# Editing a minibinder against the antitoxin HigA

The target was the HTH-type transcriptional regulator/antitoxin HigA from Alphaproteobacteria.

Target sequence: MKPIRTEADYDAAMEEVATLWGARSGTPKGDRLDVLATLIDVYEAKHHAMDAPDPIEAIKFRMEQQGMTRKDLEDIIGTRTRIAEVFNRKRGLSIDMIRRLHDRLGISAEVLIRPSRKEAA

Starting binder, a 93-residue minibinder: LDLVTKFIISMEEALFADTLKDKIKAFKMGQKVLIKIFKKWGLPTEGLKDEGIEETLEAVKAVKDEEIRKEAKKLLYLFMRMKLKLKRELEAQ

Structure prediction before any mutation:
């Protein structure tokens, strides 16, 4: 088993993961899969960080899943003006908004506190 | 909100949800979304539900449109990686 240094190495590793798919932990194939997954994790952290959408996109998706409208957010975020400012990314999420979004919509705190991707714009 | 964005949000929730139950729910939502994406692109979806992922990967590699091939590969790799992370957490219980 060799280190993953190039995209070709990465693709080969993922192809081998596909051949080992479903292998149980504690078996030779399962142990190999676990080692491959670890090597891939290291490579991806440097080269393929997940391009997670910002919190606004997560809120919109959860609203769609639950059939909610912006009016339904008034108890969570504030006035229609405040909601528009948040959705236009002119105003950040306060700690209280994050708590209510987490409690009422079930969105994880890690998703809601993600600020660095928005600031890159 | 397009389907790719919905899939990525689902995988992010599968990574960060507070409980294993919620991680599984998020992962299954992402699985449903990925199936819709692959159907739109004309790719087989059977492997996304079961252990036949190798056949799905081979189909992705055979896509002639470079943009669709690269995107499908990226999404399939993310799906595979999140499934592995979830499997590890389940087995750690």
């Amino acid at each position: 088993m060799k280190p993953i240094r190039t995209e070709a190495d990465y693709d080969a590793a993922m192809e081998e993961v596909a051949t080992l798919w479903g292998a149980r932990s504690g078996t030779p194939k399962g142990d190999r899969l676990d080692v491959l997954a670890t090597l891939i994790d290291v490579y991806e952290a440097k080269h393929h960080a997940m391009d997670a959408p910002d919190p606004i996109e997560a809120i919109k998706f959860r609203m769609e899943q639950q059939g909610m409208t912006r009016k339904d957010l008034e108890d969570i975020i504030g006035t229609r003006t405040r909601i528009a400012e948040v959705f236009n990314r002119k105003r950040g999420l306060s700690i209280d908004m994050i708590r209510r979004l987490h409690d009422r919509l079930g969105i994880s705190a890690e998703v809601l506190i993600r600020p660095s991707r928005k600031e890159a714009a | 909100l397009d389907l790719v964005t919905k899939f990525i949000i689902s995988m992010e929730e599968a990574l960060f949800a507070d409980t294993l139950k919620d991680k599984i729910k998020a992962f299954k939502m992402g699985q449903k979304v990925l199936i819709k994406i692959f159907k739109k692109w004309g790719l087989p979806t059977e492997g996304l539900k079961d252990e036949g992922i190798e056949e799905t990967l081979e189909a992705v590699k055979a896509v002639k449109d470079e943009e669709i091939r690269k995107e499908a590969k990226k999404l399939l790799y993310l799906f595979m990686r999140m499934k592995l992370k979830l499997k590890r957490e389940l087995e750690a219980q």

All structures and outcomes here were computed, and none was confirmed by experiment.

## Charged positions in the first loop and helix 4

The first variant changed binder aspartate 18 to threonine. In the starting design, which served as the initial reference, this loop residue hydrogen-bonded to the target's His102. The variant and the reference were predicted to bind about equally well. Thr18 found no lasting partner, while binder Ile8 and Glu12 gained contact with target Met50. The hydrogen bond seemed dispensable, and the reference stayed as it was.

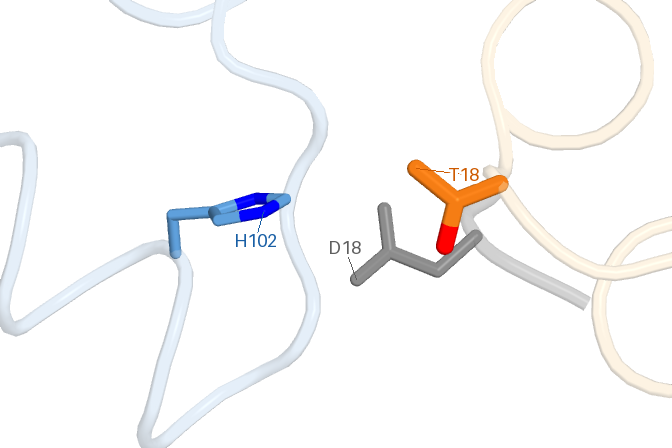
Aspartate 18 to threonine beside target His102, with the old side chain in gray, the new one in orange and target residues in blue. Here and below, any dashes link polar atoms that lie close in one sampled model; a bond that most other predictions lack is treated as absent in the text.

The next edit was lysine 74 to glutamate, in binder helix 4, where the lysine formed a salt bridge with target Asp51. This improved predicted affinity, and the variant became the reference. Glu74 itself made no persistent contact. In helix 1, binder Glu13 traded a hydrogen bond to the backbone of target Ser108 for a salt bridge with target Arg62, binder Leu15 reached target Met50, and binder Glu12 lost its bridge to target Arg114. Giving up the Lys74 bridge may have let helix 1 settle differently, though the contacts did not establish the cause.

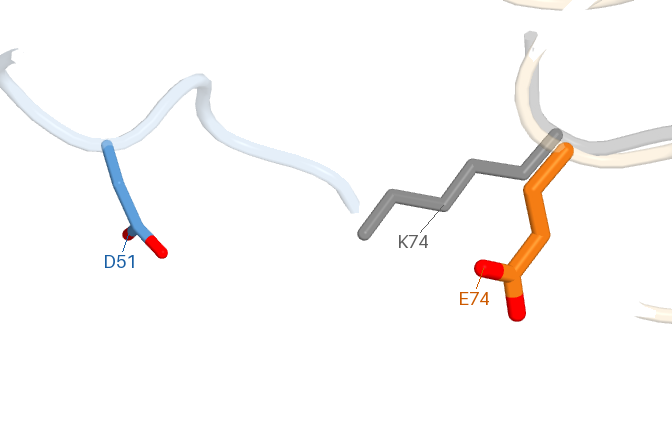
Lysine 74 to glutamate, shown with target Asp51.

Binder aspartate 18, still hydrogen-bonded to target His102, was then changed to glutamate. Grafting this edit onto the reference left its modelled grip about the same, and it was not kept. The longer acid only grazed His102. As with threonine, losing the hydrogen bond cost no evident binding in the model, suggesting a tolerant position.

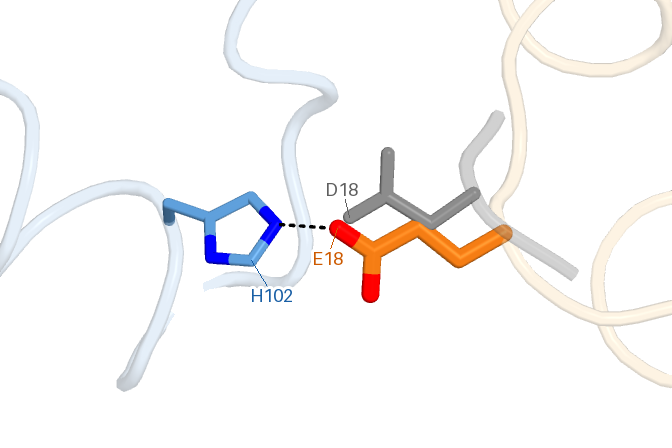
Aspartate 18 to glutamate, shown with target His102.

One variant combined phenylalanine 16 to histidine, methionine 29 to serine and arginine 81 to isoleucine. Binder Phe16, in helix 1, lay against target Glu110 and made a backbone hydrogen bond to Ser108. Binder Met29, in helix 2, rested on target Phe61 and Gln65. Binder Arg81, in helix 4, lay along target Met14, Ile40 and Glu44, with a hydrogen bond to Tyr10 and a salt bridge to Glu44.

Against the reference, this variant was predicted to bind more weakly. His16 kept only the Glu110 contact, and Ser29 hydrogen-bonded to Gln65 but left Phe61. Ile81 preserved the packing but could make neither of arginine's polar bonds. Any of these losses could have mattered.

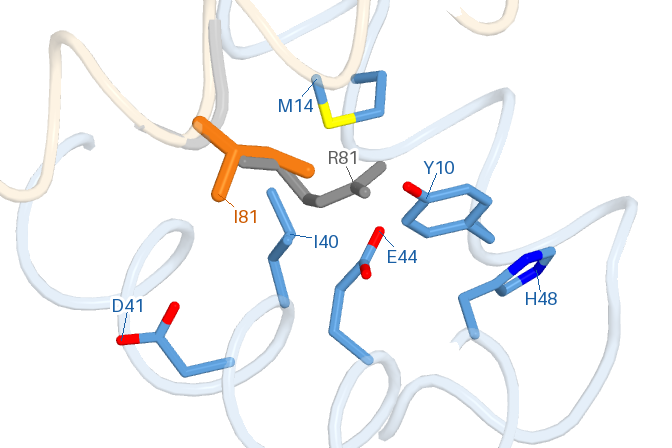
Arginine 81 to isoleucine, shown with target Tyr10, Met14, Ile40, Asp41, Glu44 and His48.

## Around the target's Phe61 and Arg62

Methionine 29 to histidine came together with methionine 82 to tryptophan and lysine 87 to asparagine. Binder Met29 touched target Phe61 and Gln65. In binder helix 4, Met82 only brushed target Met50, and Lys87 hydrogen-bonded to target Ser25. The combination weakened predicted affinity. His29 kept Phe61 but lost Gln65, and neither Trp82 nor Asn87 held a target contact. Binder Glu91 also lost its hydrogen bond to Ser25, and binder Arg88 shifted partners. The end of helix 4 may have been disturbed, but no single edit could be blamed.

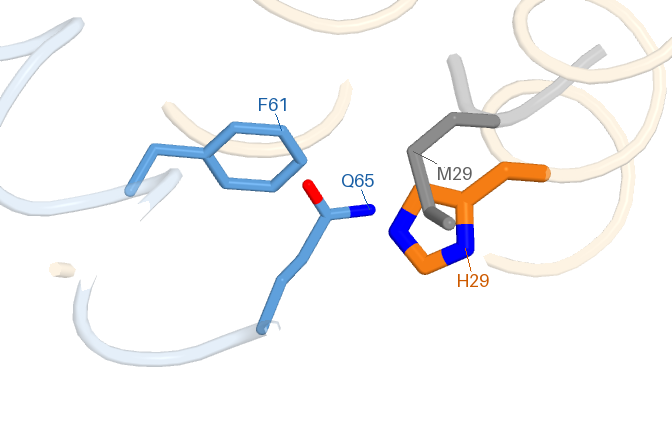
Methionine 29 to histidine, shown with target Phe61 and Gln65.

Glutamate 13 to lysine reversed the charge of the binder residue that formed a salt bridge with target Arg62. Adding it to the reference loosened the modelled grip. Lys13 sat close to Arg62, and binder Lys6 lost its contact with target Phe61. Replacing an attraction with repulsion between positive charges was the likely cause.

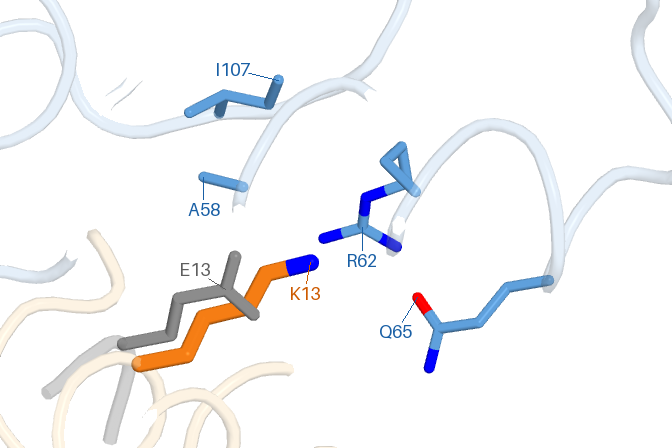
Glutamate 13 to lysine, shown with target Ala58, Arg62, Gln65 and Ile107.

Another variant carried lysine 6 to alanine, methionine 29 to isoleucine and leucine 84 to glutamine. Binder Lys6 leaned on target Phe61 and paired with Glu64, while binder Met29 met target Phe61 and Gln65. Binder Leu84, in helix 4, sat among target Val17, Trp21, Leu33 and Ala37.

Compared with the reference, the variant was expected to bind less tightly. Ile29 kept methionine's partners, but Ala6 lost the salt bridge and scarcely reached Phe61, and Gln84 retained only Leu33. The shortened side chain at 6 and the polar amide in a hydrophobic pocket at 84 were both plausible causes.

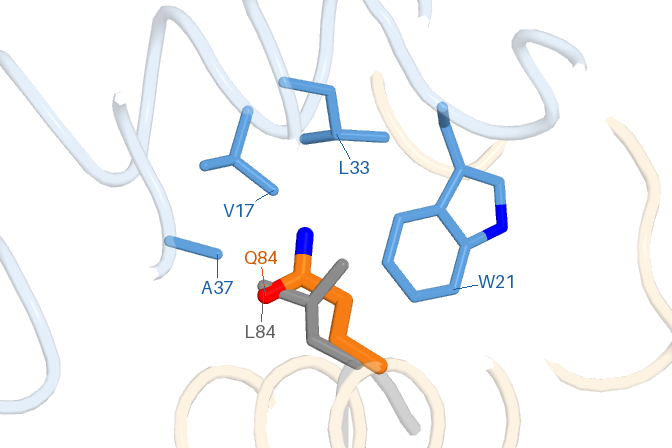
Leucine 84 to glutamine, shown with target Val17, Trp21, Leu33 and Ala37.

## Helix 4 beside the target's Trp21

Binder methionine 80 was changed to phenylalanine. The methionine lay across a nonpolar patch formed by target Met14, Val17, Ala18 and Trp21. This edit lowered predicted affinity. Phe80 touched only Trp21, and binder Glu91 lost its hydrogen bond to target Ser25. Although just as suited to nonpolar surroundings, the rigid ring probably could not follow a surface that the flexible methionine fitted.

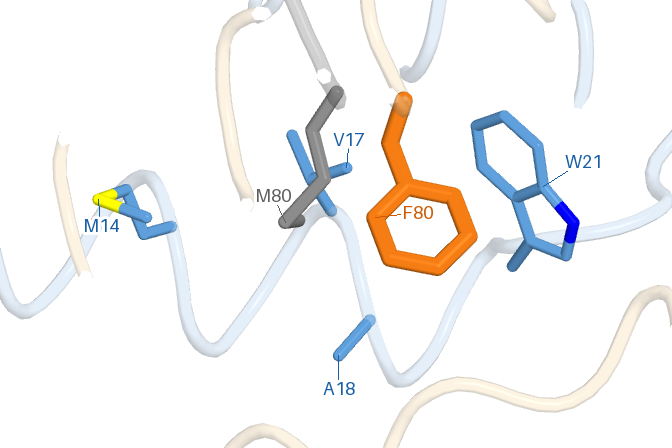
Methionine 80 to phenylalanine, shown with target Met14, Val17, Ala18 and Trp21.

Methionine 80 to alanine put a small side chain over the same patch. Introducing it into the reference loosened the computed grip by a large margin. Ala80 also kept only target Trp21, and binder Ile53 lost its own contact with that ring. A methyl group probably left the patch underfilled and the neighboring packing unsupported. Both size and shape appeared to matter here.

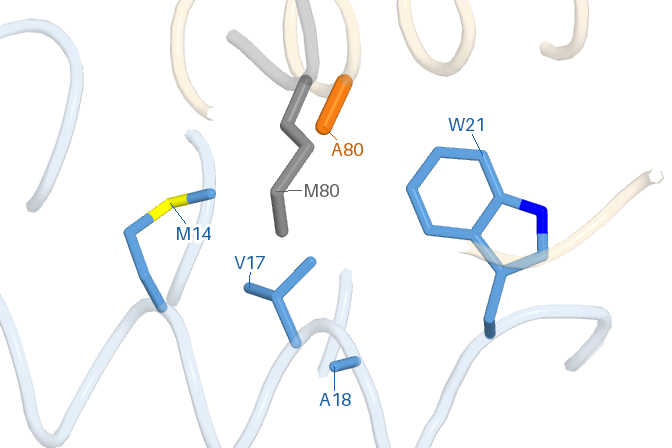
Methionine 80 to alanine, shown with target Met14, Val17, Ala18 and Trp21.

## Contacts along helices 1, 3 and 4

Isoleucine 9 to proline altered a residue in binder helix 1 that rested against target Glu57, Ala58 and Phe61. Next to the reference, the variant was predicted to be the weaker binder. Pro9 kept just a glancing contact with Glu57, and binder Lys6 lost target Phe61 and Glu64. New contacts, including a salt bridge from binder Asp22 to target Arg62, did not compensate. Proline lacks the backbone hydrogen needed for helical bonding, so it may have distorted the helix as well as removing nonpolar bulk.

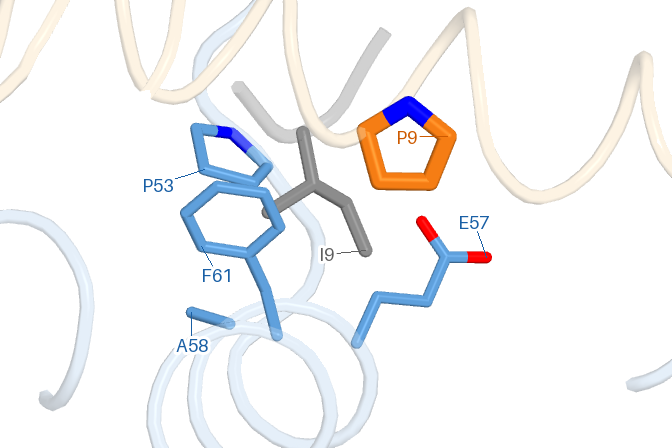
Isoleucine 9 to proline, shown with target Pro53, Glu57, Ala58 and Phe61.

In binder helix 3, leucine 57 was changed to arginine. The leucine lay against target Glu15. The edit reduced expected affinity. Arg57 touched target Glu15 and Ala18 but formed no salt bridge, despite the nearby acid. The contacts offered no clear explanation, though an unpaired charge beside the nonpolar patch may have been costly.

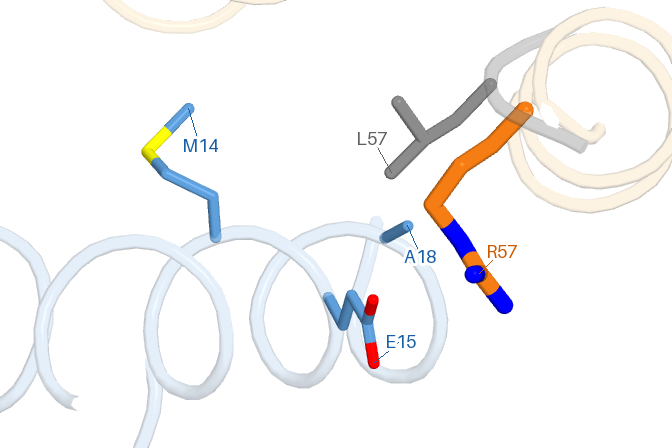
Leucine 57 to arginine, shown with target Met14, Glu15 and Ala18.

Arginine 81 to lysine preserved the positive charge of the binder residue that bonded to target Tyr10 and Glu44 and lay along Met14 and Ile40. Placed on the reference, it slackened the modelled grip. Lys81 formed salt bridges with target Asp41 and Glu44 but lost Tyr10, Met14 and Ile40. Isoleucine, in the earlier combination, had kept the packing without the polar bonds. Arginine probably suited this site because its length and broad guanidinium group supplied both.

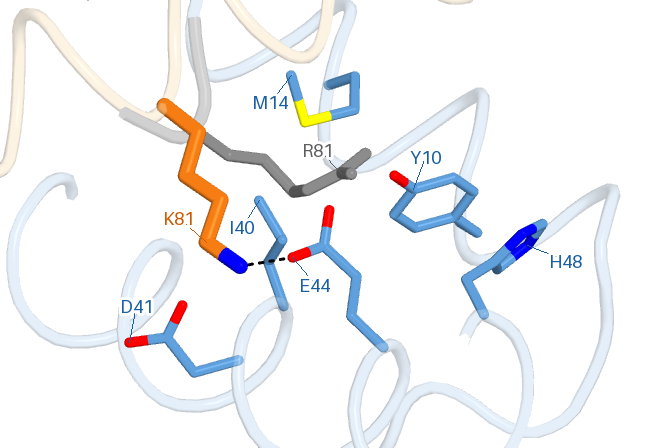
Arginine 81 to lysine, shown with target Tyr10, Met14, Ile40, Asp41, Glu44 and His48.

Near the start of binder helix 1, threonine 5 was changed to asparagine. The threonine made only marginal contact with target Glu57. This variant was predicted to bind more tightly than the reference and replaced it. Asn5 was just as marginal, so its own contacts did not explain the result. Further along, binder Ser10 and Glu13 gained contact with target Phe61 as binder Lys6 lost it, and Glu13 also reached target Pro53. The benefit may have come from a small shift of the helix.

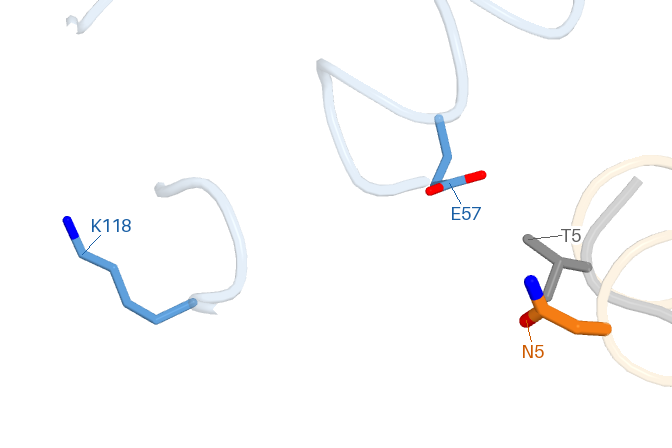
Threonine 5 to asparagine, shown with target Glu57 and Lys118.

## The target's nonpolar patches

Binder leucine 84, which in this reference nestled against target Trp21 and Leu33, was changed to aspartate. Predicted affinity fell sharply. Asp84 lost Trp21 and only skimmed target Leu33 and Ala37, while binder Arg88 lost its hydrogen bonds to target Thr38 and the Asp34 backbone. A short, charged side chain probably could neither fill this pocket nor shed its water cheaply. The retreat of glutamine from the same site fitted that reading.

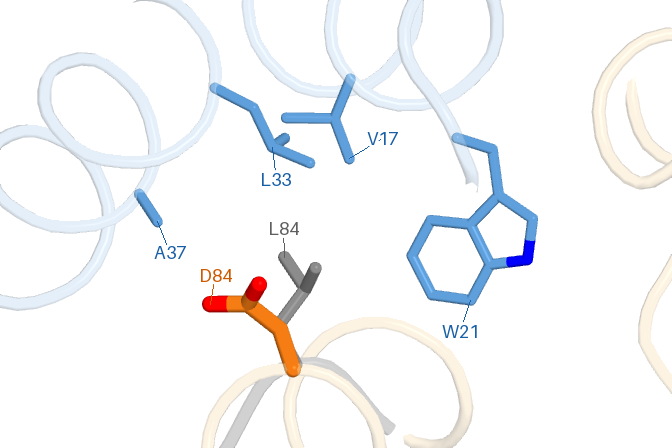
Leucine 84 to aspartate, shown with target Val17, Trp21, Leu33 and Ala37.

Methionine 80 to leucine revisited the binder residue covering target Met14, Val17, Ala18 and Trp21. Swapping it into the reference left the computed grip essentially unchanged, and methionine was retained. Leu80 lost Val17 and Ala18 but still spanned Met14 and Trp21, which neither phenylalanine nor alanine had done. A medium-sized aliphatic side chain seemed sufficient.

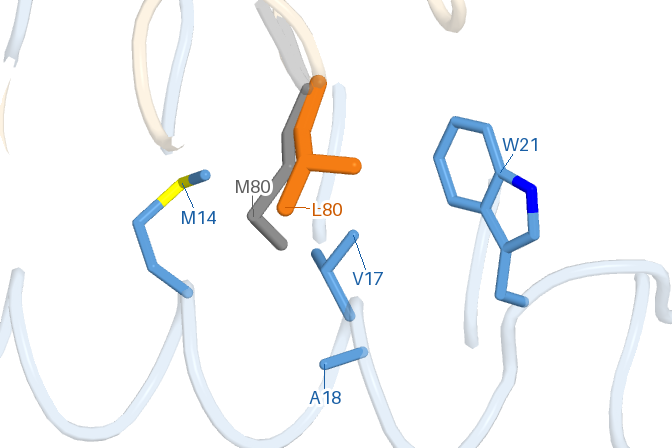
Methionine 80 to leucine, shown with target Met14, Val17, Ala18 and Trp21.

Glutamate 12 to lysine was combined with isoleucine 53 to methionine and glutamate 54 to tyrosine. Binder Glu12, in helix 1, lay against target Met50 and Pro53. In binder helix 3, Ile53 touched target Ala18 and Trp21, and Glu54 touched target Ala18 and Thr19.

The variant was predicted to bind more tightly than the reference, and all three edits were kept. Lys12 and Met53 retained their predecessors' partners, Tyr54 rested on Thr19 alone, and binder Leu57 gained Ala18. Removing two acids may have suited a target surface rich in aspartate and glutamate, or helix 3 may have fitted more snugly. The contacts did not settle this, and no edit was tested alone.

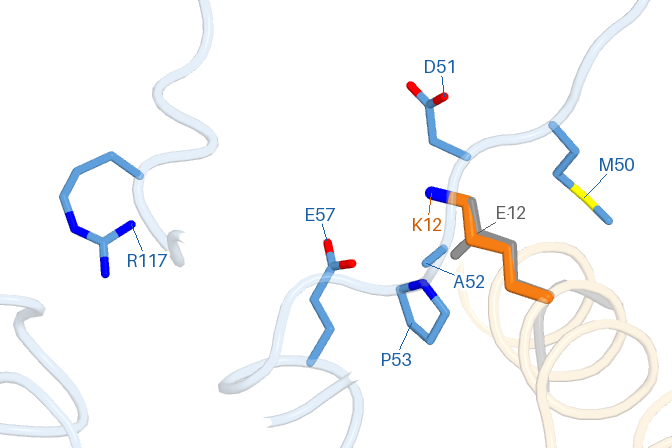
Glutamate 12 to lysine, shown with target Met50, Asp51, Ala52, Pro53, Glu57 and Arg117.

## What the predictions favored for HigA

That last variant was the best overall, with a confidently modelled interface and much stronger predicted binding than the start. It carried threonine 5 to asparagine, glutamate 12 to lysine, isoleucine 53 to methionine, glutamate 54 to tyrosine and lysine 74 to glutamate.

Final binder: LDLVNKFIISMKEALFADTLKDKIKAFKMGQKVLIKIFKKWGLPTEGLKDEGMYETLEAVKAVKDEEIRKEAKELLYLFMRMKLKLKRELEAQ

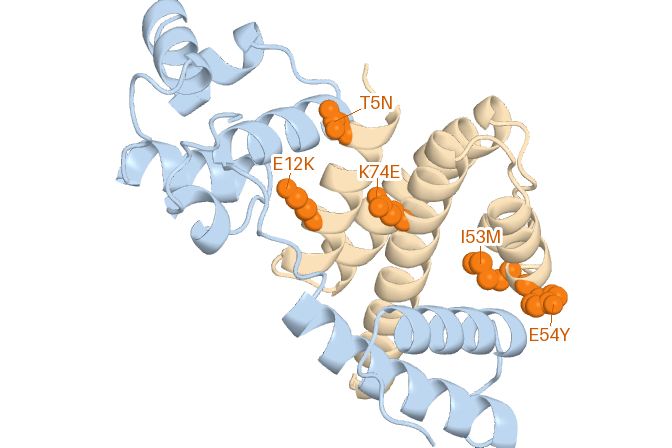
The final complex, with the target in pale blue, the binder in pale orange and side chains that differ from the start as orange spheres.

The predictions favored a nonpolar core on binder helix 4, with methionine or leucine at 80 and leucine at 84 covering the target surface around Trp21. They favored arginine at binder position 81, reaching target Tyr10, Met14, Ile40 and Glu44. On binder helix 1, they favored isoleucine at 9 against target Phe61 and an acid at 13 facing target Arg62.

Around these anchors, binder position 18 tolerated change, asparagine was preferred at 5, and glutamate outperformed a salt-bridged lysine at 74. Lys12, Met53 and Tyr54 in the binder were supported only as a group. The binder changes to avoid, by these predictions, were alanine or phenylalanine at 80, an acid and probably other polar residues at 84, lysine at 13 or 81, arginine at 57, and proline at 9.